Biochemist: The target is a UspA domain-containing protein from an unclassified Chloroflexota bacterium, and the binder is a nanobody, numbered sequentially along its chain.

Target: MFHHILIGCDGSANAKKALEYAIDFAMHAGAELTVVTAFHRIPDYLGSPQYDDIVARLTLEAQKTAEMAAEQARACGIEKVHVEVLQGSPPECILTVADTRGCDCIVVGSRGLGEMRGLLLGSVSDRLAHHAKVPVLIVK

Starting nanobody: EVKLVESGGGLVQPGGSLRLSCAASGSDFIMTLLGWYRQTPGKQRDLVADILTLGSTSYGDSVKGRFTISRDNTKNTVYLQMNSLKPEDTAVYYCYGGIDEDNVYWGQGTQVTVSS

Computed backbone of the complex, before any changes:
């Protein structure tokens, strides 16, 4: 059974459903849970201070998303919940955190906030399915 | 191909209102950042307002309290409600959208004229 589950959260409906499954798995396995929220780098085309303001606001949004997920997991009784908020490409951030923290399972929604309903798999879930070195649960 | 399609500009009297819309078409992705910039002749584009995917907003100082930005992520569309318009608000308004550092888009601009 898994010992350390990573859940990728971006605030989308699919990610919220994926979180429910990740919490259920962690409870039954007695596993640790790491919540990862990543946000894309944006171009510094606008210049400071607009660039700095946008980055700060993206960071805050990601922190709130991750903390809400962690609070939900803790409320369900998961003892060890970790939070990672990173700037970068979400699949690369997820893979890096899974490796760094020794996660043995990755859970994500099939599509994220930035993806239209017509897609079977979003770009993050597709990249993880091709490149992750641990089991990946993709929640529809 | 991704395009930003603007609408809602026009001529209005001082104190009036306009609502601008900008829809992102051709994108498989919801924009991380959507916003409005304006340009008057002889000046650089200035921030009017922007909004992030989860609803965080920022406004230029000269429009705070008068303009409201919002977005509908199901339609990949950003709106700008402009109230209490002044002659100083006369400009070309450009929609701006970005997914990440490599995928940034600008609309063609819509004229807003506030004049008696």
């Amino acid at each position: 059974m898994f010992h350390h589950i990573l859940i990728g959260c971006d605030g989308s409906a699919n990610a919220k459903k994926a979180l429910e499954y990740a919490i259920d798995f962690a409870m039954h396995a007695g596993a640790e849970l790491t919540v990862v929220t990543a946000f894309h780098r944006i171009p510094d085309y606008l210049g400071s201070p607009q660039y700095d303001d946008i980055v700060a606001r993206l960071t805050l949004e990601a922190q709130k998303t991750a903390e809400m997920a962690a609070e939900q997991a803790r409320a369900c009784g998961i003892e060890k919940v970790h939070v990672e908020v990173l700037q970068g490409s979400p699949p690369e951030c997820i893979l890096t955190v899974a490796d760094t923290r020794g996660c043995d399972c990755i859970v994500v929604g099939s599509r994220g906030l930035g993806e239209m309903r017509g897609l079977l798999l979003g770009s993050v879930s597709d990249r993880l399915a091709h490149h992750a070195k641990v089991p990946v649960l993709i929640v529809k | 191909e991704v395009k930003l399609v603007e609408s809602g500009g026009g001529l209005v009297q001082p104190g009036g209102s306009l609502r601008l819309s900008c829809a992102a078409s051709g994108s498989d992705f919801i924009m991380t950042l959507l916003g409005w910039y304006r340009q008057t002749p002889g000046k650089q584009r200035d921030l009017v307002a922007d909004i992030l995917t989860l609803g965080s907003t920022s406004y230029g100082d000269s429009v705070k309290g008068r303009f409201t930005i919002s977005r509908d992520n199901t339609k990949n569309t950003v709106y700008l409600q402009m109230n209490s318009l002044k002659p100083e608000d006369t400009a070309v308004y450009y929609c701006y959208g970005g997914i990440d550092e490599d995928n940034v888009y600008w609309g063609q601009g819509t004229q807003v004229t506030v004049s008696s």

Where is the site?

Structural biologist: It spans a target helix carrying D53, I54, R57, L58 and E61, and loops around H40 to L46 and L113 to M116. The structures, and every judgment of whether binding rises, falls or holds, are computed rather than measured.

Biochemist: The nanobody's V104, in CDR3, rests against the target's P43. What's the verdict on V104G?

Structural biologist: Favourable: predicted binding improves, and this variant becomes the incumbent. Glycine only grazes P43, while the binder's T32 gains contact with the target's I42. Removing the branched side chain may let the loop settle differently.

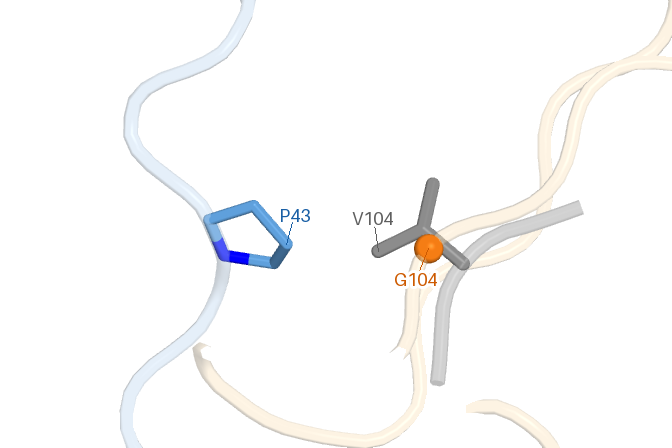
V104G beside P43, with the old side chain gray, the new one orange and target residues blue. Throughout, dashed lines are the polar contacts of just the one model drawn; only those that persist from model to model count as bonds in the text.

Biochemist: S58 in CDR2 only brushes the target's D53 and R57. Is binding enhanced by the S58K variant?

Structural biologist: No, it's predicted to be essentially unaltered, so serine stays. Lysine forms a salt bridge with D53, but exposed ion pairs often barely repay the cost of shedding water.

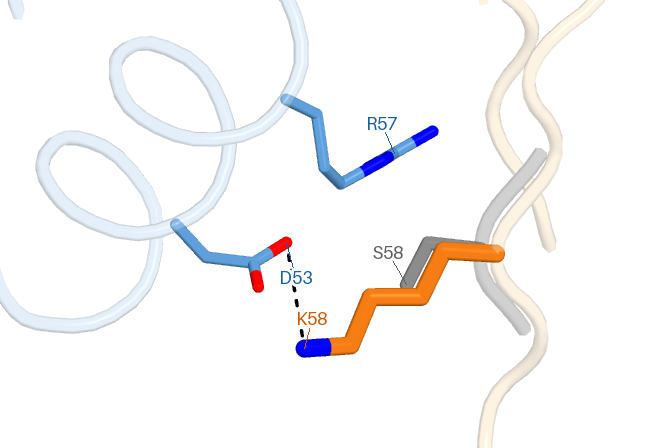
S58K with target residues D53 and R57.

Biochemist: E101 in CDR3 lies against the target's R41, and their backbones hydrogen-bond. Should I prioritize E101G?

Structural biologist: No, deprioritize it; predicted binding falls. The backbone bond survives, but the packing against R41 goes. Glycine probably also loosens the loop.

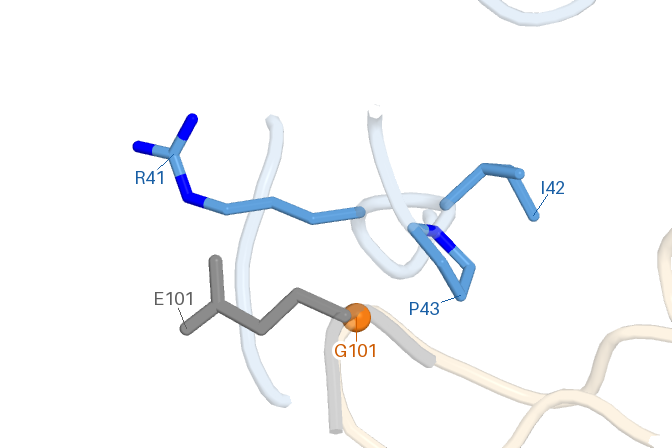
E101G with target residues R41, I42 and P43.

Biochemist: L52 in CDR2 nestles among the target's R57, L58 and E61. What's the verdict on L52F?

Structural biologist: Very unfavourable, with far weaker predicted binding. The complex can't be modelled reliably, so there are no new contacts to read. The ring may be too bulky to fit against the helix.

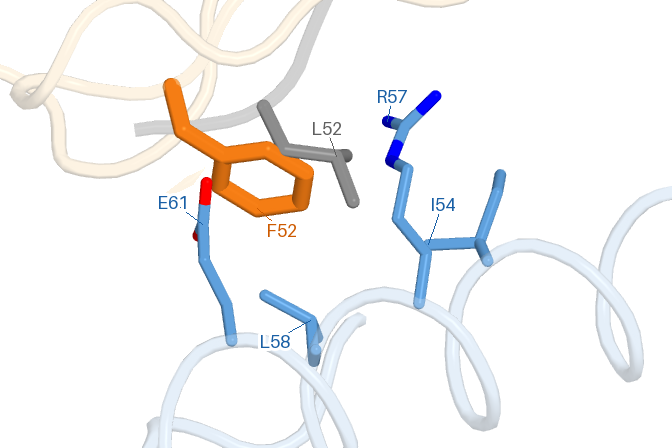
L52F with target residues I54, R57, L58 and E61.

Biochemist: In CDR3, G98 has no consistent contact and G104 skims the target's P43. Is binding enhanced by G98F+G104D?

Structural biologist: Yes, it's predicted to be enhanced, and this is the new incumbent. F98 meets the target's I42, P43 and I54, plausibly covering a hydrophobic patch. D104 contacts P43 and hydrogen-bonds to the target's Y45, as the binder's Y96 now does too. The substitutions come together, so neither gets sole credit.

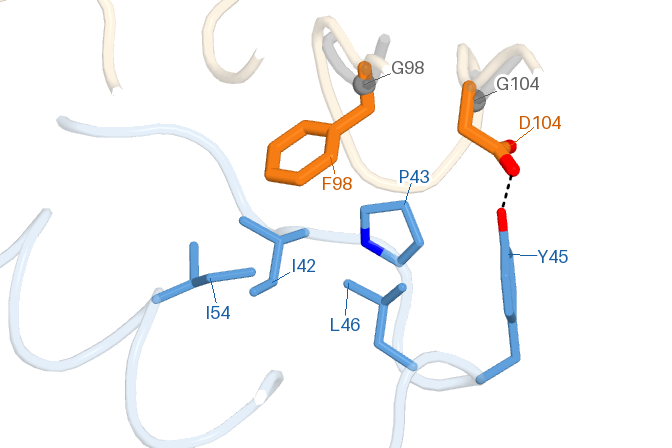
G98F+G104D with target residues I42, P43, Y45, L46 and I54.

Biochemist: T57 in CDR2 lightly touches the target's R57, and F98 covers I42, P43 and I54. Should I prioritize T57A+F98Y?

Structural biologist: No, predicted binding falls sharply. A57 remains peripheral. Y98 hydrogen-bonds to R41's backbone but leaves I54, and the binder's E101 loses its own backbone bond to R41. The hydroxyl may pull the ring out of place, though T57A could contribute.

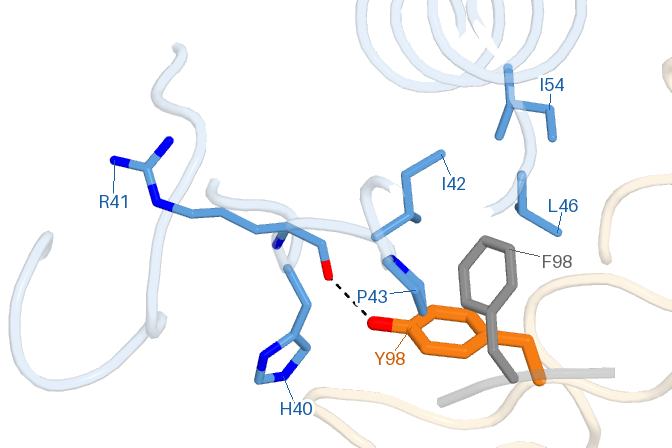
F98Y with target residues H40, R41, I42, P43, L46 and I54.

Biochemist: D100 in CDR3 leans on the target's H40, while D104 touches P43 and bonds to Y45. What's the verdict on D100L+D104E?

Structural biologist: Unfavourable, with much weaker binding expected. L100 reaches H40 and I42, but E104 keeps only packing against Y45, and the binder's Y96 loses its bond there too. Glutamate may be too long for that arrangement, although either substitution could be responsible.

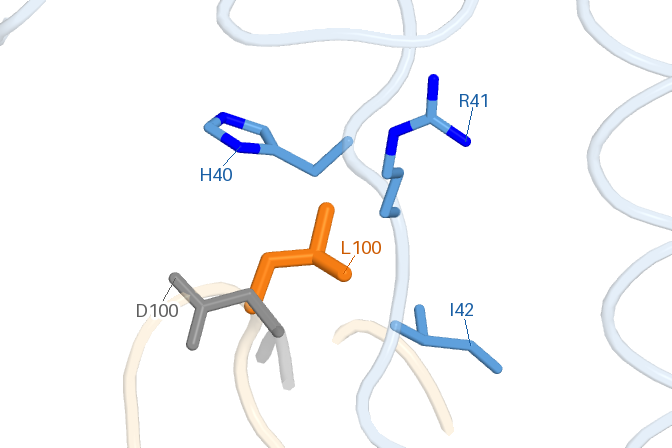
D100L with target residues H40, R41 and I42.

Biochemist: Back to L52, against the target's R57, L58 and E61. Is binding enhanced by L52H?

Structural biologist: No, it's diminished in the prediction. Of those partners, histidine keeps only E61. A flat, polar ring is probably a poor match for L58 and the aliphatic stem of R57.

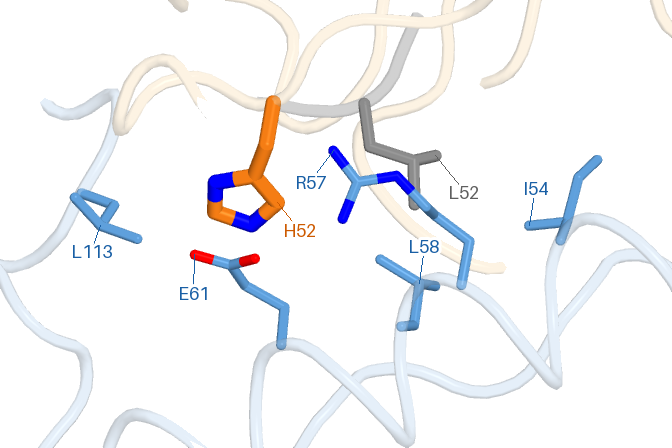
L52H with target residues I54, R57, L58, E61 and L113.

Biochemist: L52 has those same partners, and in this incumbent S58 hydrogen-bonds to the target's D53. Should I prioritize L52A+S58G?

Structural biologist: No, modelled binding falls. Alanine scarcely reaches the helix, and glycine loses the D53 bond. Lost leucine packing is a likely cause, but the pair doesn't isolate it.

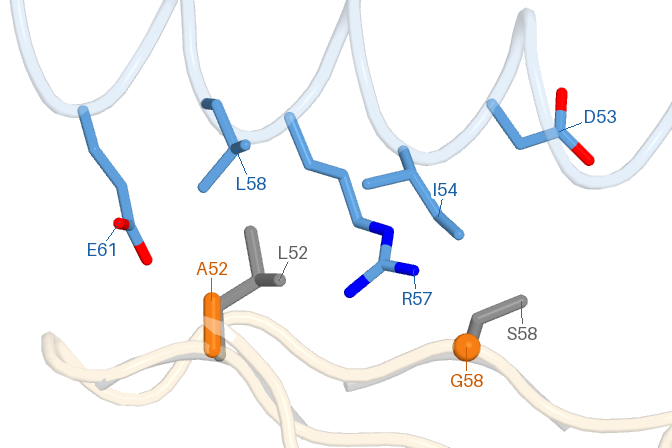
L52A+S58G with target residues D53, I54, R57, L58 and E61.

Biochemist: L54 in CDR2 sits against the target's E61 and L113. What's the verdict on L54N?

Structural biologist: Unfavourable, with weaker predicted binding. Asparagine hydrogen-bonds to E61 but gives up L113. The polar bond apparently can't replace leucine's hydrophobic fit.

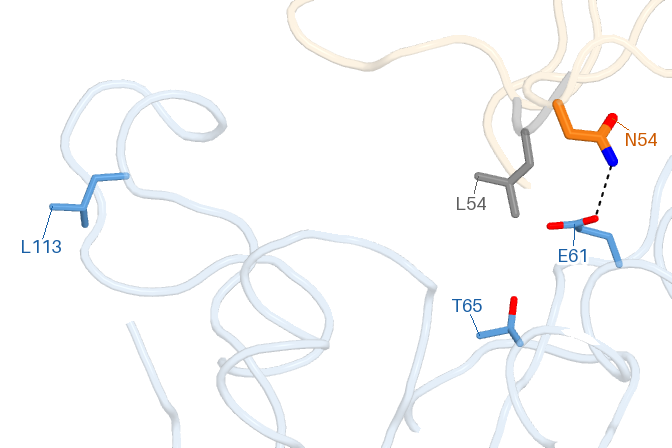
L54N with target residues E61, T65 and L113.

Biochemist: S56 in CDR2 touches the target's E61, with backbone hydrogen bonds to R57 and E61 and a further bond to R57. Is binding enhanced by S56Y?

Structural biologist: No, it's predicted to diminish. Tyrosine still lies against E61, but the hydrogen bonds vanish. A large ring probably keeps this turn from approaching the helix closely.

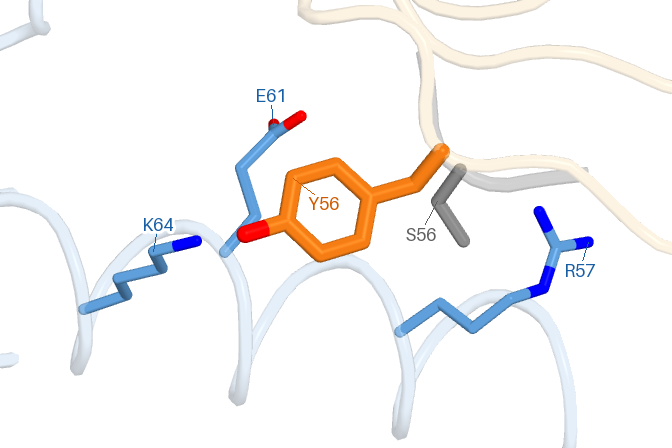
S56Y with target residues R57, E61 and K64.

Biochemist: S58 still bonds to the target's D53. Should I prioritize S58Y?

Structural biologist: No particular reason; predicted binding is about the same, and the incumbent stands. Tyrosine drops that bond and just skirts D53 and R57. Together with the lysine result, this suggests a tolerant position.

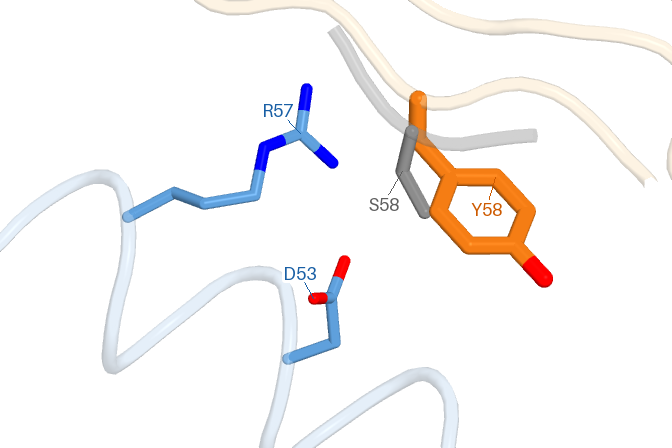
S58Y with target residues D53 and R57.

Biochemist: F29 in CDR1 contacts the target's G114 and E115. D50 in CDR2 forms a salt bridge with R57, though it sits near the like-charged D53. What's the verdict on F29I+D50S?

Structural biologist: Unfavourable: computed binding weakens. I29 trades E115 for M116, and S50 only brushes I54. The lost salt bridge may outweigh any relief from repulsion, but the CDR1 contacts shift too, so the cause is uncertain.

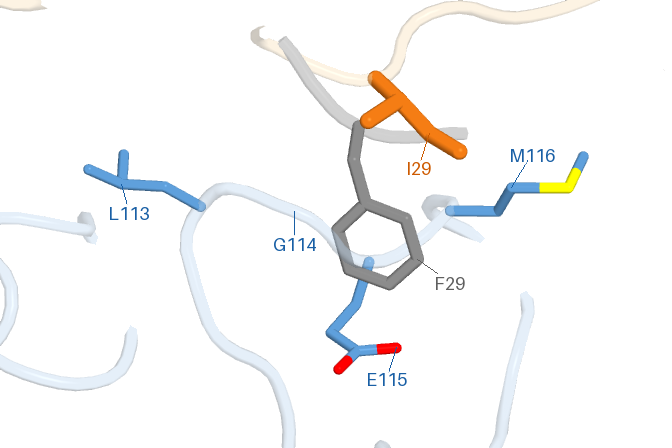
F29I, with the old binder laid onto the new pose, beside target residues L113, G114, E115 and M116.

Biochemist: I30 in CDR1 lies against the target's G114, their backbones hydrogen-bonded, and L52 meets R57, L58 and E61. Is binding enhanced by I30V+L52I?

Structural biologist: No, the prediction has it diminished. V30 touches L113 and G114 without the backbone bond. I52 keeps leucine's partners, but the binder's F98 slips off I54. Small shape changes may spread across the interface, and I can't separate their effects.

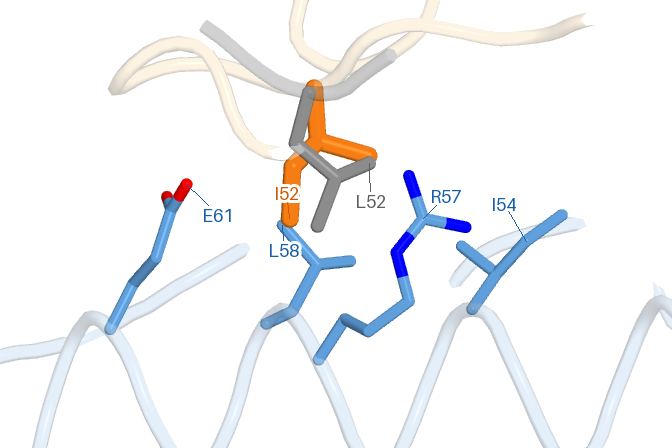
L52I with target residues I54, R57, L58 and E61.

Biochemist: I30 has that hold on G114, and I99 in CDR3 hardly reaches the target's H40. Should I prioritize I30L+I99F?

Structural biologist: No particular reason; expected binding is essentially unchanged, so the incumbent stays. L30 preserves both the packing and the backbone bond. F99 rests on H40 with no evident net benefit.

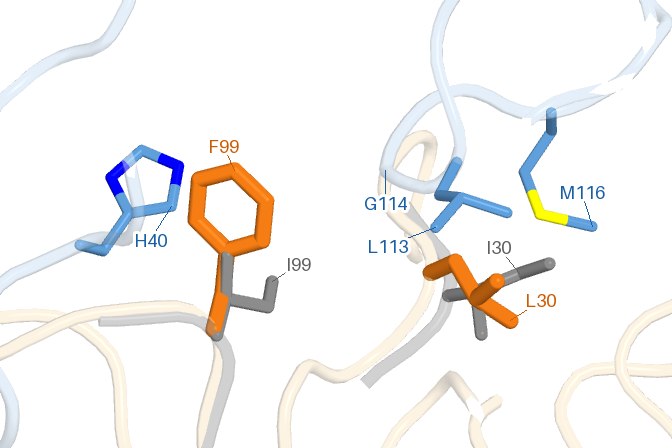
I30L+I99F with target residues H40, L113, G114 and M116.

Biochemist: L54 spans the target's E61 and L113. What's the verdict on L54Y?

Structural biologist: Unfavourable, with weaker modelled binding. Tyrosine keeps both partners and adds a hydrogen bond to the backbone of the target's D10, so the contacts don't explain the decline.

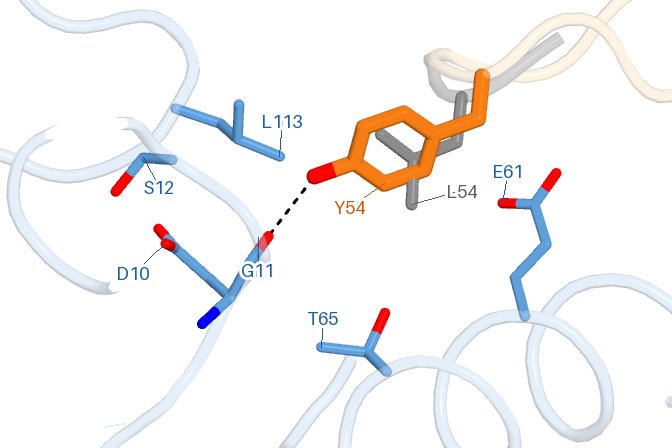
L54Y with target residues D10, G11, S12, E61, T65 and L113.

Biochemist: D100 rests on the target's H40. Is binding enhanced by D100A?

Structural biologist: No, it's predicted to diminish. Alanine still touches H40, so the contacts offer little explanation. Aspartate's charge or its influence on loop shape may matter, which would also fit the variant with leucine here.

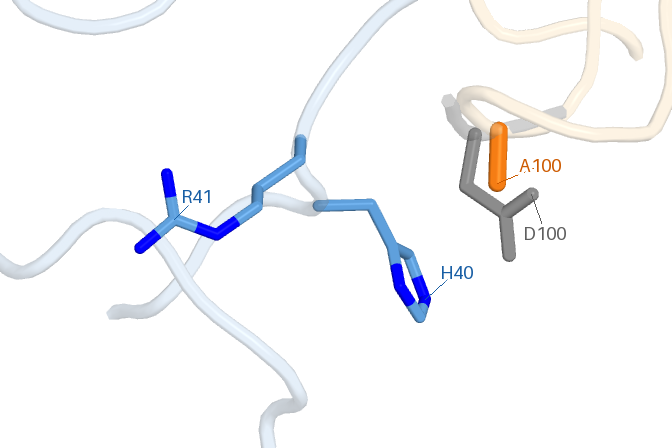
D100A with target residues H40 and R41.

Biochemist: Which design comes out best overall?

Structural biologist: The one carrying G98F+V104D relative to the start. Its predicted binding is far better, and its interface is modelled with confidence.

Final nanobody: EVKLVESGGGLVQPGGSLRLSCAASGSDFIMTLLGWYRQTPGKQRDLVADILTLGSTSYGDSVKGRFTISRDNTKNTVYLQMNSLKPEDTAVYYCYGFIDEDNDYWGQGTQVTVSS

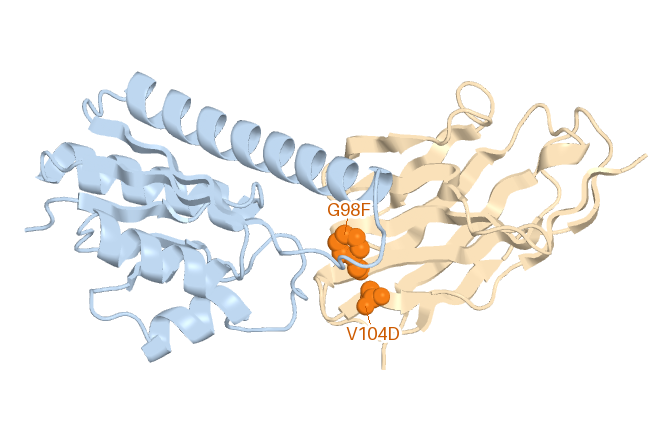
The final complex, with the target pale blue, the binder pale orange and side chains that differ from the start as orange spheres.

Biochemist: So what does this target want from a binder?

Structural biologist: In CDR3, the predictions favor phenylalanine at 98, over the target's I42, P43 and I54, together with aspartate at 104, bonding to Y45. They also favor keeping the binder's D100 by H40 and E101 against R41.

In CDR2, they favor leucines at 52 and 54, against the helix and L113, and a small serine at 56 bonding to R57 and E61. The binder's D50 salt bridge and the CDR1 contacts around G114 look worth keeping, though that evidence comes from paired substitutions. Position 58 tolerates lysine or tyrosine, and 30 and 99 accept leucine and phenylalanine together.

Avoid rings at 52, 54 and 56, polar replacements for the leucines, and stripping the side chains at 100 or 101. Here, an extra hydrogen bond or salt bridge doesn't by itself mean better predicted binding.